# A nanobody against a Halomonas phage tail protein

The target is a phage tail protein from Halomonas, or possibly one domain of it: MAFRIDRYESEKFTAGKWVGIEENSHLKVAYKGNHEYLDHLMAVEKKYQRKYGNVLTADQSLTLHCEAIALGLLKDWDNVGVNGETTAYTPELGTLALKQNPMLMEFVLAQANNLGRFDRDTPDSKSAAAEQE

The starting binder is a nanobody of 123 residues: QVQLQESGGGLVQAGGSLRLTCALSERISSRYNVGWFRQPPGKEREFVASLYWRTGITHYTDSVKGRFTISRDNAENTLYLQMNSLKTEDTAVYYCAAVRYGSFVISSNYDYWGQGTQVTVSS

In silico complex, binder last:
Amino acid sequence: MAFRIDRYESEKFTAGKWVGIEENSHLKVAYKGNHEYLDHLMAVEKKYQRKYGNVLTADQSLTLHCEAIALGLLKDWDNVGVNGETTAYTPELGTLALKQNPMLMEFVLAQANNLGRFDRDTPDSKSAAAEQE
Amino acid sequence: QVQLQESGGGLVQAGGSLRLTCALSERISSRYNVGWFRQPPGKEREFVASLYWRTGITHYTDSVKGRFTISRDNAENTLYLQMNSLKTEDTAVYYCAAVRYGSFVISSNYDYWGQGTQVTVSS
Repeated sequence: MAFRIDRYESEKFTAGKWVGIEENSHLKVAYKGNHEYLDHLMAVEKKYQRKYGNVLTADQSLTLHCEAIALGLLKDWDNVGVNGETTAYTPELGTLALKQNPMLMEFVLAQANNLGRFDRDTPDSKSAAAEQE
Repeated sequence: QVQLQESGGGLVQAGGSLRLTCALSERISSRYNVGWFRQPPGKEREFVASLYWRTGITHYTDSVKGRFTISRDNAENTLYLQMNSLKTEDTAVYYCAAVRYGSFVISSNYDYWGQGTQVTVSS
């Protein structure tokens, strides 16, 4: 089979594609190699350097990483709850969720690193679920 | 395609010093953040120190803070770990590691790993 130069929809690298987590919840996760994530990471690193100097505590380093992920990789969620109620995604809530839930962070990073999810022929999970009706 | 090679391990007496070196390929150094991890005998791999290559921001695990220093040489594309006041509990295989679009204390975030160098601290 020939190598396809049009295999990926590059706009989805930054906007993300939906993936299921648990039965009824979905996360919209961008590709780890996208330029917006790198830009967000660099900006957050600079912000933390200005605020805390060149040596970060463990908590500051973790929060830096969660904030960068919440801005550049975790783009949206559906049917995700805080204190028993579902809520709309914001980067602030995403940062907190990632920081408090290491399994969520590991899941998001695994999905972000999976280039196969962004193949043009791979359906968006939320679109596939919607088509069941 | 990304390669890391550690060196500088060995046997040293408690209270001594040792400097670990990690040679990085040119591809890994331009967009990567880096760190040192270690695996003590019979234990899981644990975080030691990290450095954000572009900014120079560092972070250390509490047990090495004040004794170990992570640093880099941009011209040589090399990462260092200076280990002073070594203790027997510092005995481990030390690994350098790199992540292209992130840096952080969590080992599952790192994409590339060296093969490790043994550090043994005798009493």

The site on the target has a helical stretch carrying Y37, L38, L41, M42, E45, K46 and Q49, a loop from G53 to T57, and a further helical stretch carrying A58, S61, L62, L64 and H65. Residues are numbered sequentially along each chain, not by an antibody scheme.

Every structure here, and every gain, loss or tie, is a computational estimate rather than a measurement. All edits are to the binder, and each candidate is compared with the working design, the best so far. At first that is the starting nanobody, which has no reliably modelled position on the target.

## The CDR2 and CDR3 loops

What happens with Y52→H in CDR2 and Y101→L in CDR3? Predicted affinity is lower. One tyrosine becomes a smaller, polar ring and the other a branched aliphatic side chain, but with the binding pose uncertain both before and after, no contact can explain the result.

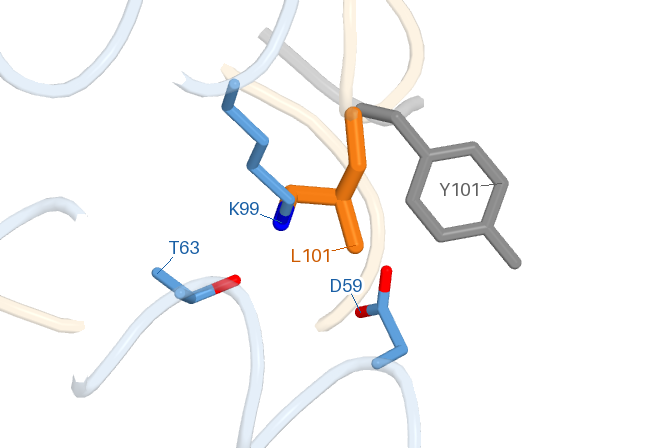
Y101→L near target D59, T63 and K99, with the old binder laid onto the new pose; in the close-ups the old side chain is gray, the new one orange and the target's residues blue. These views use one predicted model apiece and draw its polar contacts as dashes; a bond that most other predictions lack is treated as absent in the text.

How do Y101→I and N109→Y, both in CDR3, fare? This candidate is a poorer predicted binder. It removes an aromatic ring at one position and adds one at another, and the model still cannot place it with confidence.

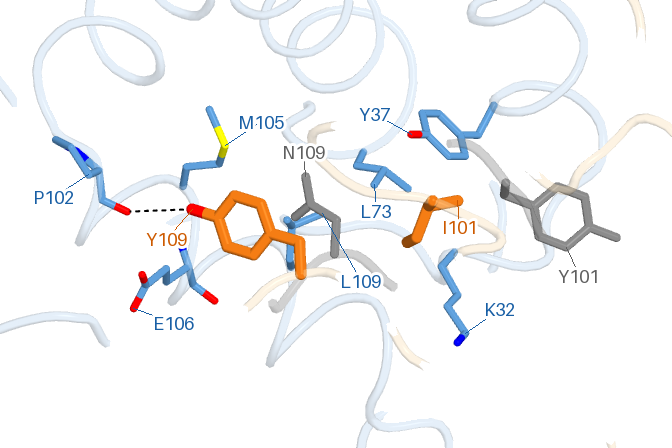
Y101→I and N109→Y, with target residues including K32, Y37, M105 and L109.

What if Y101→L comes with F104→L? Predicted affinity decreases. Two CDR3 rings give way to leucines, which are hydrophobic but lack a flat face. The pose remains unresolved, and the starting sequence stays the working design.

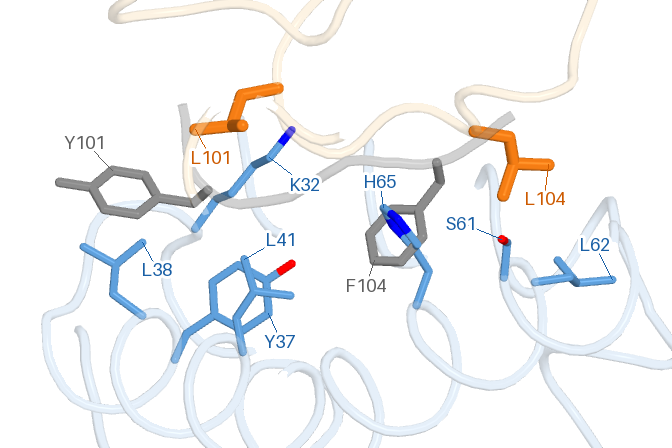
F104→L and Y101→L, with target residues including Y37, L38, L41, L62 and H65.

And if Y101→L comes with I57→L and T58→Q in CDR2? Predicted affinity is higher, and all three edits enter the working design. A defined pose appears. Binder L57 rests against target E45, Q49, N54 and L56, while the backbone of binder Q58 hydrogen-bonds to the backbone of target N54 and L56. Binder L101 meets the target's L38 and L41, a natural hydrophobic match. Since Y101→L also appears in two poorer candidates, the CDR2 pair may matter, though nothing here isolates it.

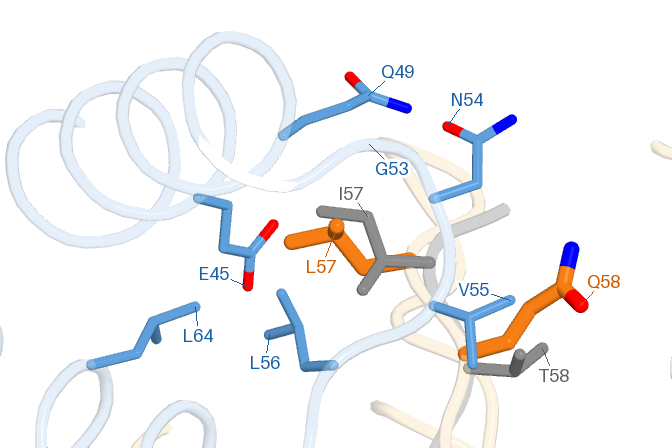
I57→L and T58→Q beside target E45, Q49 and the G53 to L56 loop.

What comes of Q58→I and H59→D in CDR2, with L101→Y? The result is a far poorer predicted binder. Beforehand, Q58 pairs with the target loop, H59 lies against target A58, and L101 meets the target leucines; afterwards no dependable pose remains. Burying an aspartate beside alanine would be costly, but any of the three edits could be responsible.

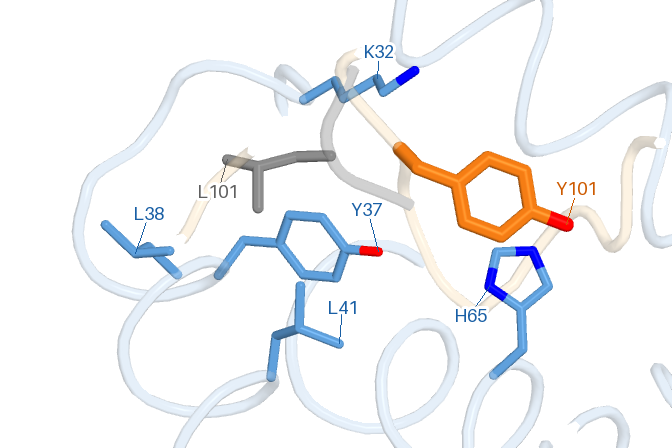
L101→Y among target K32, Y37, L38, L41 and H65, with the candidate laid onto the earlier design's pose.

## Around target E45 and the neighbouring helical surface

What do N33→D in CDR1 and S108→G in CDR3 do? Predicted affinity increases greatly, and both are carried forward. The contacts do not explain this. Binder N33 only grazes target E45, and D33 puts a negative charge near that glutamate, which would normally repel. Position 108 has no lasting contact with the target as either residue. A change in loop shape is possible, but that is conjecture.

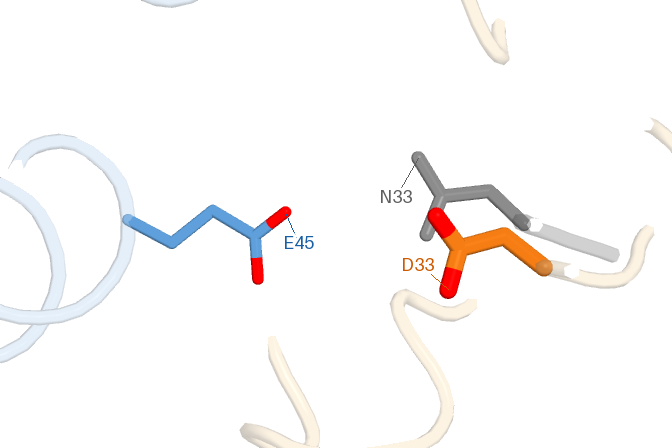
N33→D next to target E45.

How does CDR2 respond to Y52→S, R54→K and Q58→T together? Predicted affinity is much lower. In the working design, binder Y52 leans on target E45, R54 on M42, and Q58 on V55 alongside its backbone pairing. The candidate has no clear pose. All three side chains shrink, so lost packing is a plausible cause.

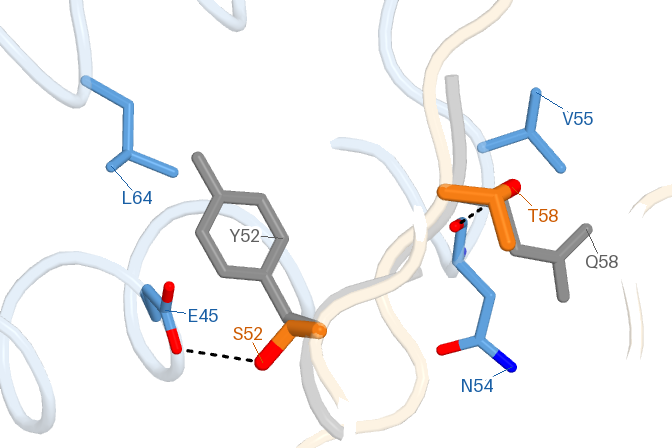
Q58→T and Y52→S, with target E45, N54, V55 and L64.

What about G56→N in CDR2, with G102→S and S103→T in CDR3? Predicted affinity decreases. Binder position 56 stays at the fringe of the interface. S102 lacks the backbone hydrogen bond that G102 makes to target Y37. T103 gives up the serine's hydrogen bond to target K32, instead touching K32, H65 and L109 and bonding to H65 through its backbone. Binder R31, R54 and L101 also gain packing. The new contacts may not repay the lost bonds, or the loops may need glycine's flexibility.

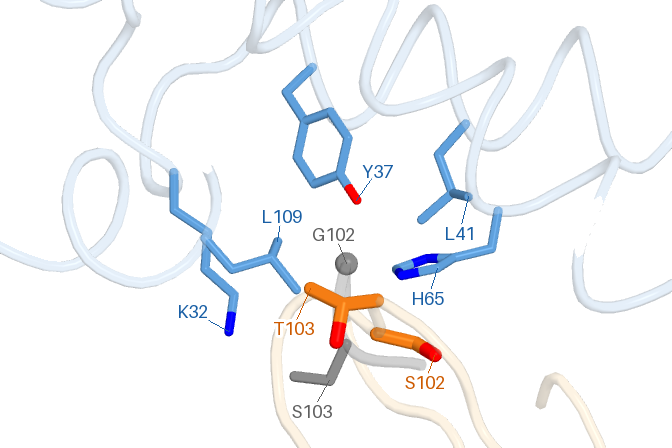
S103→T and G102→S, with target K32, Y37, L41, H65 and L109.

How do two methionines, R54→M and L101→M, compare? They make a far poorer predicted binder. Binder M54 touches target M42 as the arginine does, and M101 settles on target L38, where leucine only brushes K32, L38 and L41. These small shifts do not account for so large a drop. Losing a positive charge near a site containing E45 might contribute.

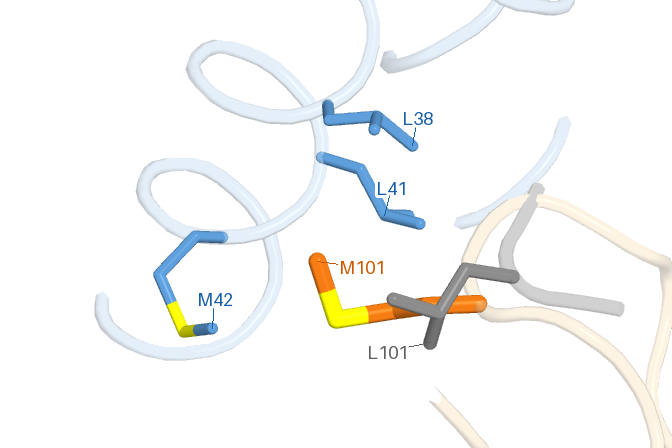
L101→M, with target L38, L41 and M42.

What follows from L101→S and I106→L in CDR3? Predicted affinity is higher, and the working design takes both. Binder S101 stays in light contact with target L38 and L41, so a large hydrophobic side chain seems unnecessary there. Binder I106 touches target S61, whereas L106 covers A58 as well. Leucine branches farther from the backbone and may fit better over these small helix residues. The gain belongs to the pair, and it comes although binder S103 loses its hydrogen bond to target K32.

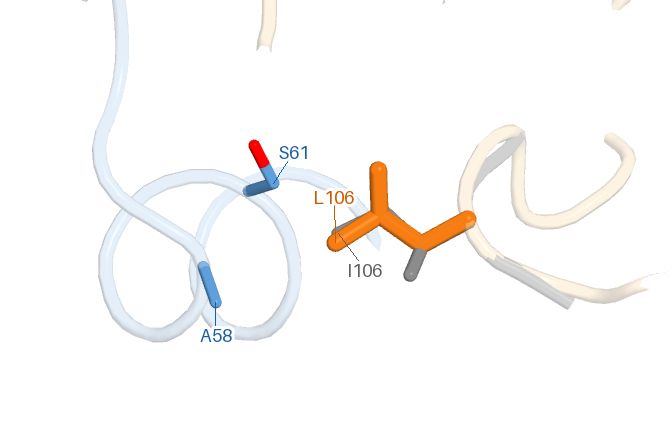
I106→L against target A58 and S61.

## The target loop and the helices on either side

What if L57→I and Q58→T restore the starting residues in CDR2? Predicted affinity decreases sharply. Binder I57 keeps target E45, Q49 and L56 but loses N54. T58 preserves the backbone pairing and even adds a hydrogen bond to the backbone of target N54, yet no longer rests on V55. Elsewhere, binder H59 loses its bond to the backbone of target L56, and L106 leaves S61. The leucine and glutamine evidently matter as a pair, perhaps because side chains that branch next to the backbone seat this segment less well.

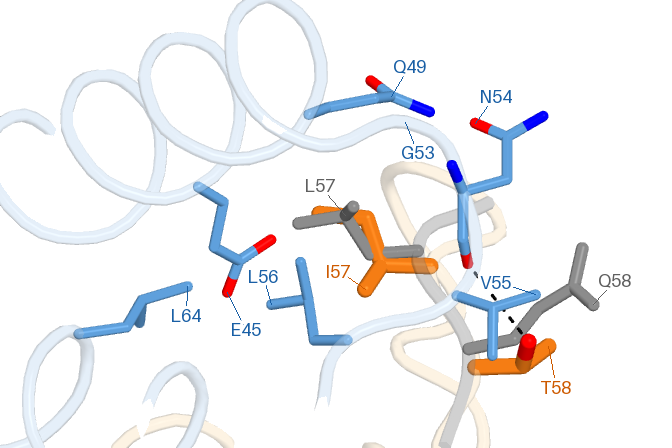
L57→I and Q58→T beside target E45, Q49, N54, V55 and L56.

What is the effect of Y52→W and L57→M in CDR2, with F104→L? This is a much poorer predicted binder, and its pose cannot be pinned down. In the working design, binder Y52 touches target E45 and L64, L57 spans helix and loop, and F104 lies across S61, L62 and H65. All three replacements are hydrophobic, which suggests that shape matters too at one or more of these positions.

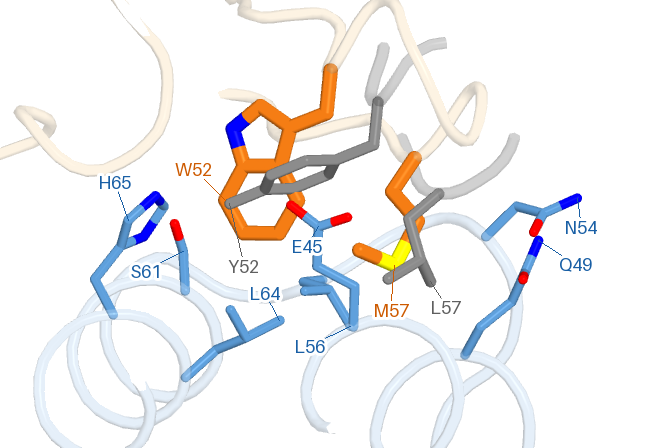
L57→M and Y52→W, with target residues including E45, Q49, L56, L64 and H65.

How does CDR3 take S101→M and G102→L? Predicted affinity is lower. Binder M101 presses on target Y37, L38 and L41, where serine makes only slight contact, and L102 lies against K32 and Y37. However, the glycine's backbone hydrogen bond to Y37 disappears, as it does with serine at 102. That bond, or the loop shape behind it, may be worth more than added hydrophobic surface.

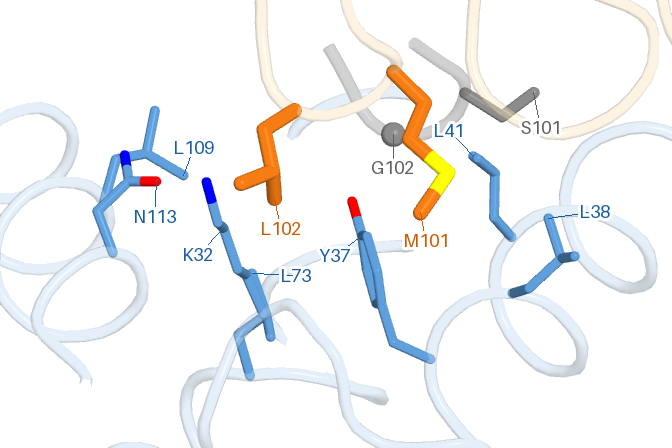
G102→L and S101→M, with target residues including K32, Y37, L38 and L41.

What of D33→E and R54→K, which both keep their charge? Predicted affinity is far lower. Binder E33 hydrogen-bonds to target H65 instead of sitting near E45, K54 still touches M42, and R31 gains contact with L38. Farther off, binder H59 loses target T57, F104 loses S61 and L106 loses A58. A change that looks favorable locally may thus shift the binder enough to loosen other parts of the interface.

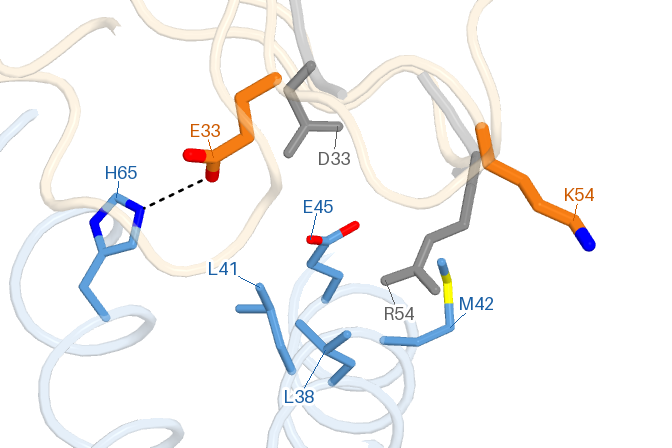
R54→K and D33→E, with target L38, L41, M42, E45 and H65.

Where do L57→P and S101→R lead? Predicted affinity is essentially unchanged, and the working design stays as it is. Binder P57 holds target E45, Q49 and L56 but not N54, and Q58 loses V55. Meanwhile R101 lies along target L41 and forms a salt bridge with E45, and binder S103 regains its bond to K32. Gains in CDR3 may offset losses in CDR2, or both edits may simply be tolerated.

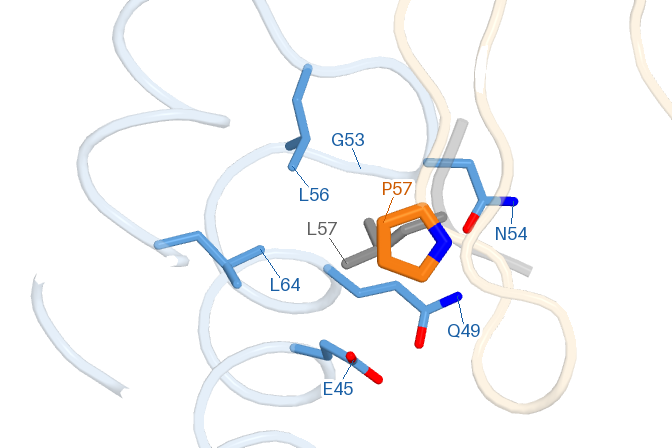
L57→P, with target residues including E45, Q49, N54 and L56.

## Binder position 55 and the CDR3 loop

What happens with T55→P in CDR2 and S103→G in CDR3? Predicted affinity decreases steeply, and the model no longer settles on a pose. Binder T55 both hydrogen-bonds to and rests against target E45, and its backbone bonds to Q49. Proline has neither a hydroxyl nor a backbone NH, and it restricts the loop. S103 only skims target H65, so the threonine is the likelier loss, although a new glycine could also loosen CDR3.

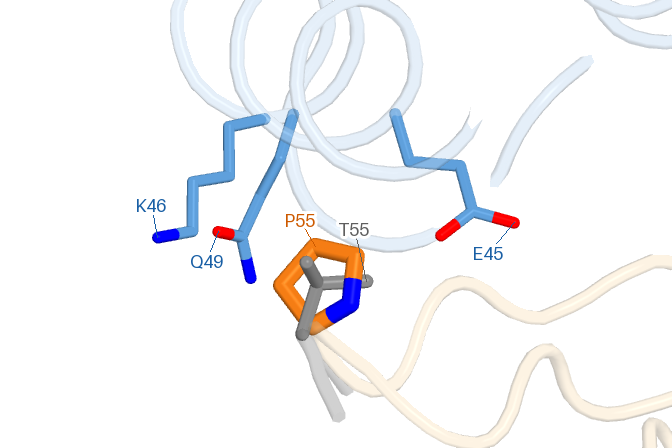
T55→P beside target E45, K46 and Q49.

How do two amides, T55→N and F104→Q, perform? The candidate is a far poorer predicted binder. Binder N55 keeps the hydrogen bonds to target E45 and Q49 but not the packing against E45. Q104 makes only glancing contact with target L62, H65 and M105, where phenylalanine lies firmly on S61, L62 and H65. Both edits remove nonpolar surface, which probably costs more than the surviving bonds can cover.

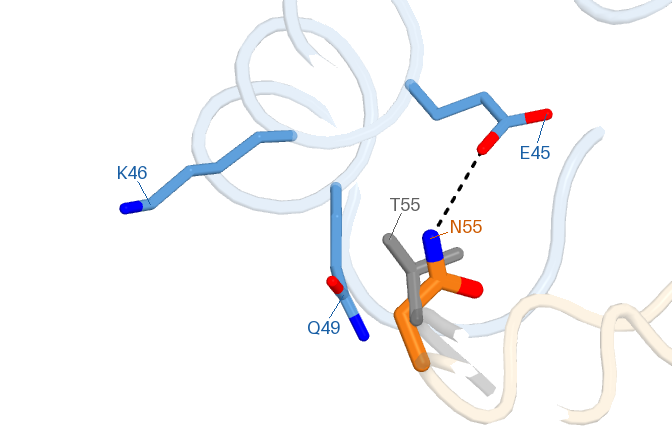
T55→N beside target E45, K46 and Q49.

And what if T55→N comes with G102→R? Predicted affinity is much lower. Binder N55 again keeps the hydrogen bonds without the packing. R102 spreads over target K32, G33, Y37 and L38 and bonds to the backbone of G33, but the backbone bond to Y37 is gone, and binder F104 loses target S61. As with serine and leucine, a side chain at 102 may disturb the loop, though T55→N could share the cost.

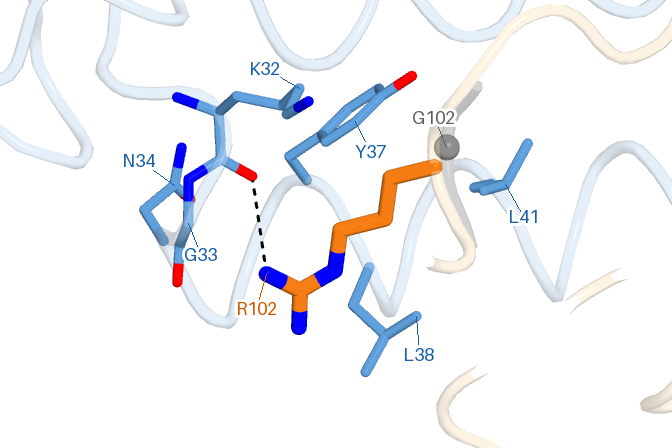
G102→R, with target residues including K32, G33, Y37 and L38.

## The whole interface

The best design overall carries N33→D, I57→L, T58→Q, Y101→S, I106→L and S108→G. It has a confidently modelled interface and far higher predicted affinity than the start.

Its sequence is: QVQLQESGGGLVQAGGSLRLTCALSERISSRYDVGWFRQPPGKEREFVASLYWRTGLQHYTDSVKGRFTISRDNAENTLYLQMNSLKTEDTAVYYCAAVRSGSFVLSGNYDYWGQGTQVTVSS

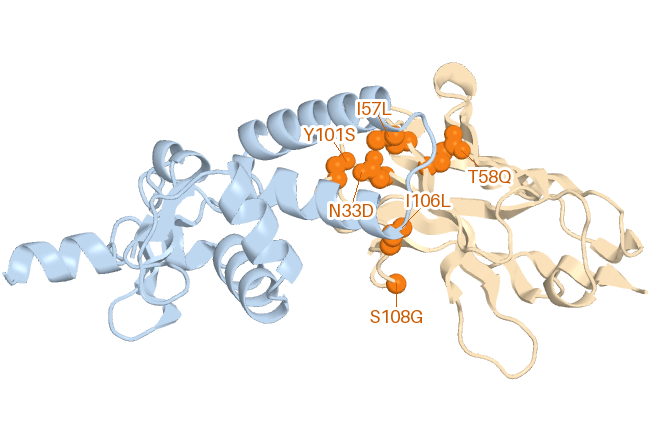
The final complex, with the target pale blue, the binder pale orange, and side chains that differ from the start as orange spheres.

What does this target want from a binder? Since every candidate combines edits, preferences at single positions are inferences. The predictions favor a CDR2 that runs along the target's N54 to T57 loop, with leucine at 57, glutamine at 58 pairing backbone to backbone, H59 bonding to the backbone of target L56, and framework Y60 against V55. On the adjoining helix they favor threonine at 55, which offers target E45 both a hydrogen bond and packing, with tyrosine at 52 on E45 and L64 and arginine at 54 on M42.

In CDR3 they favor glycine at 102 for its backbone bond to target Y37, an aromatic ring at 104 across S61, L62 and H65, and leucine at 106 over A58 and S61. Position 101 looks more permissive, with serine and arginine both appearing in candidates at the top level of predicted affinity. D33 and G108 are favored together, for reasons the contacts do not reveal.

The predictions argue against adding a side chain at 102, replacing T55, R54 or the rings at 52 and 104, and returning 57 and 58 to isoleucine and threonine. Even conservative swaps can accompany large predicted losses, and new contacts count for little when established ones are given up to make them.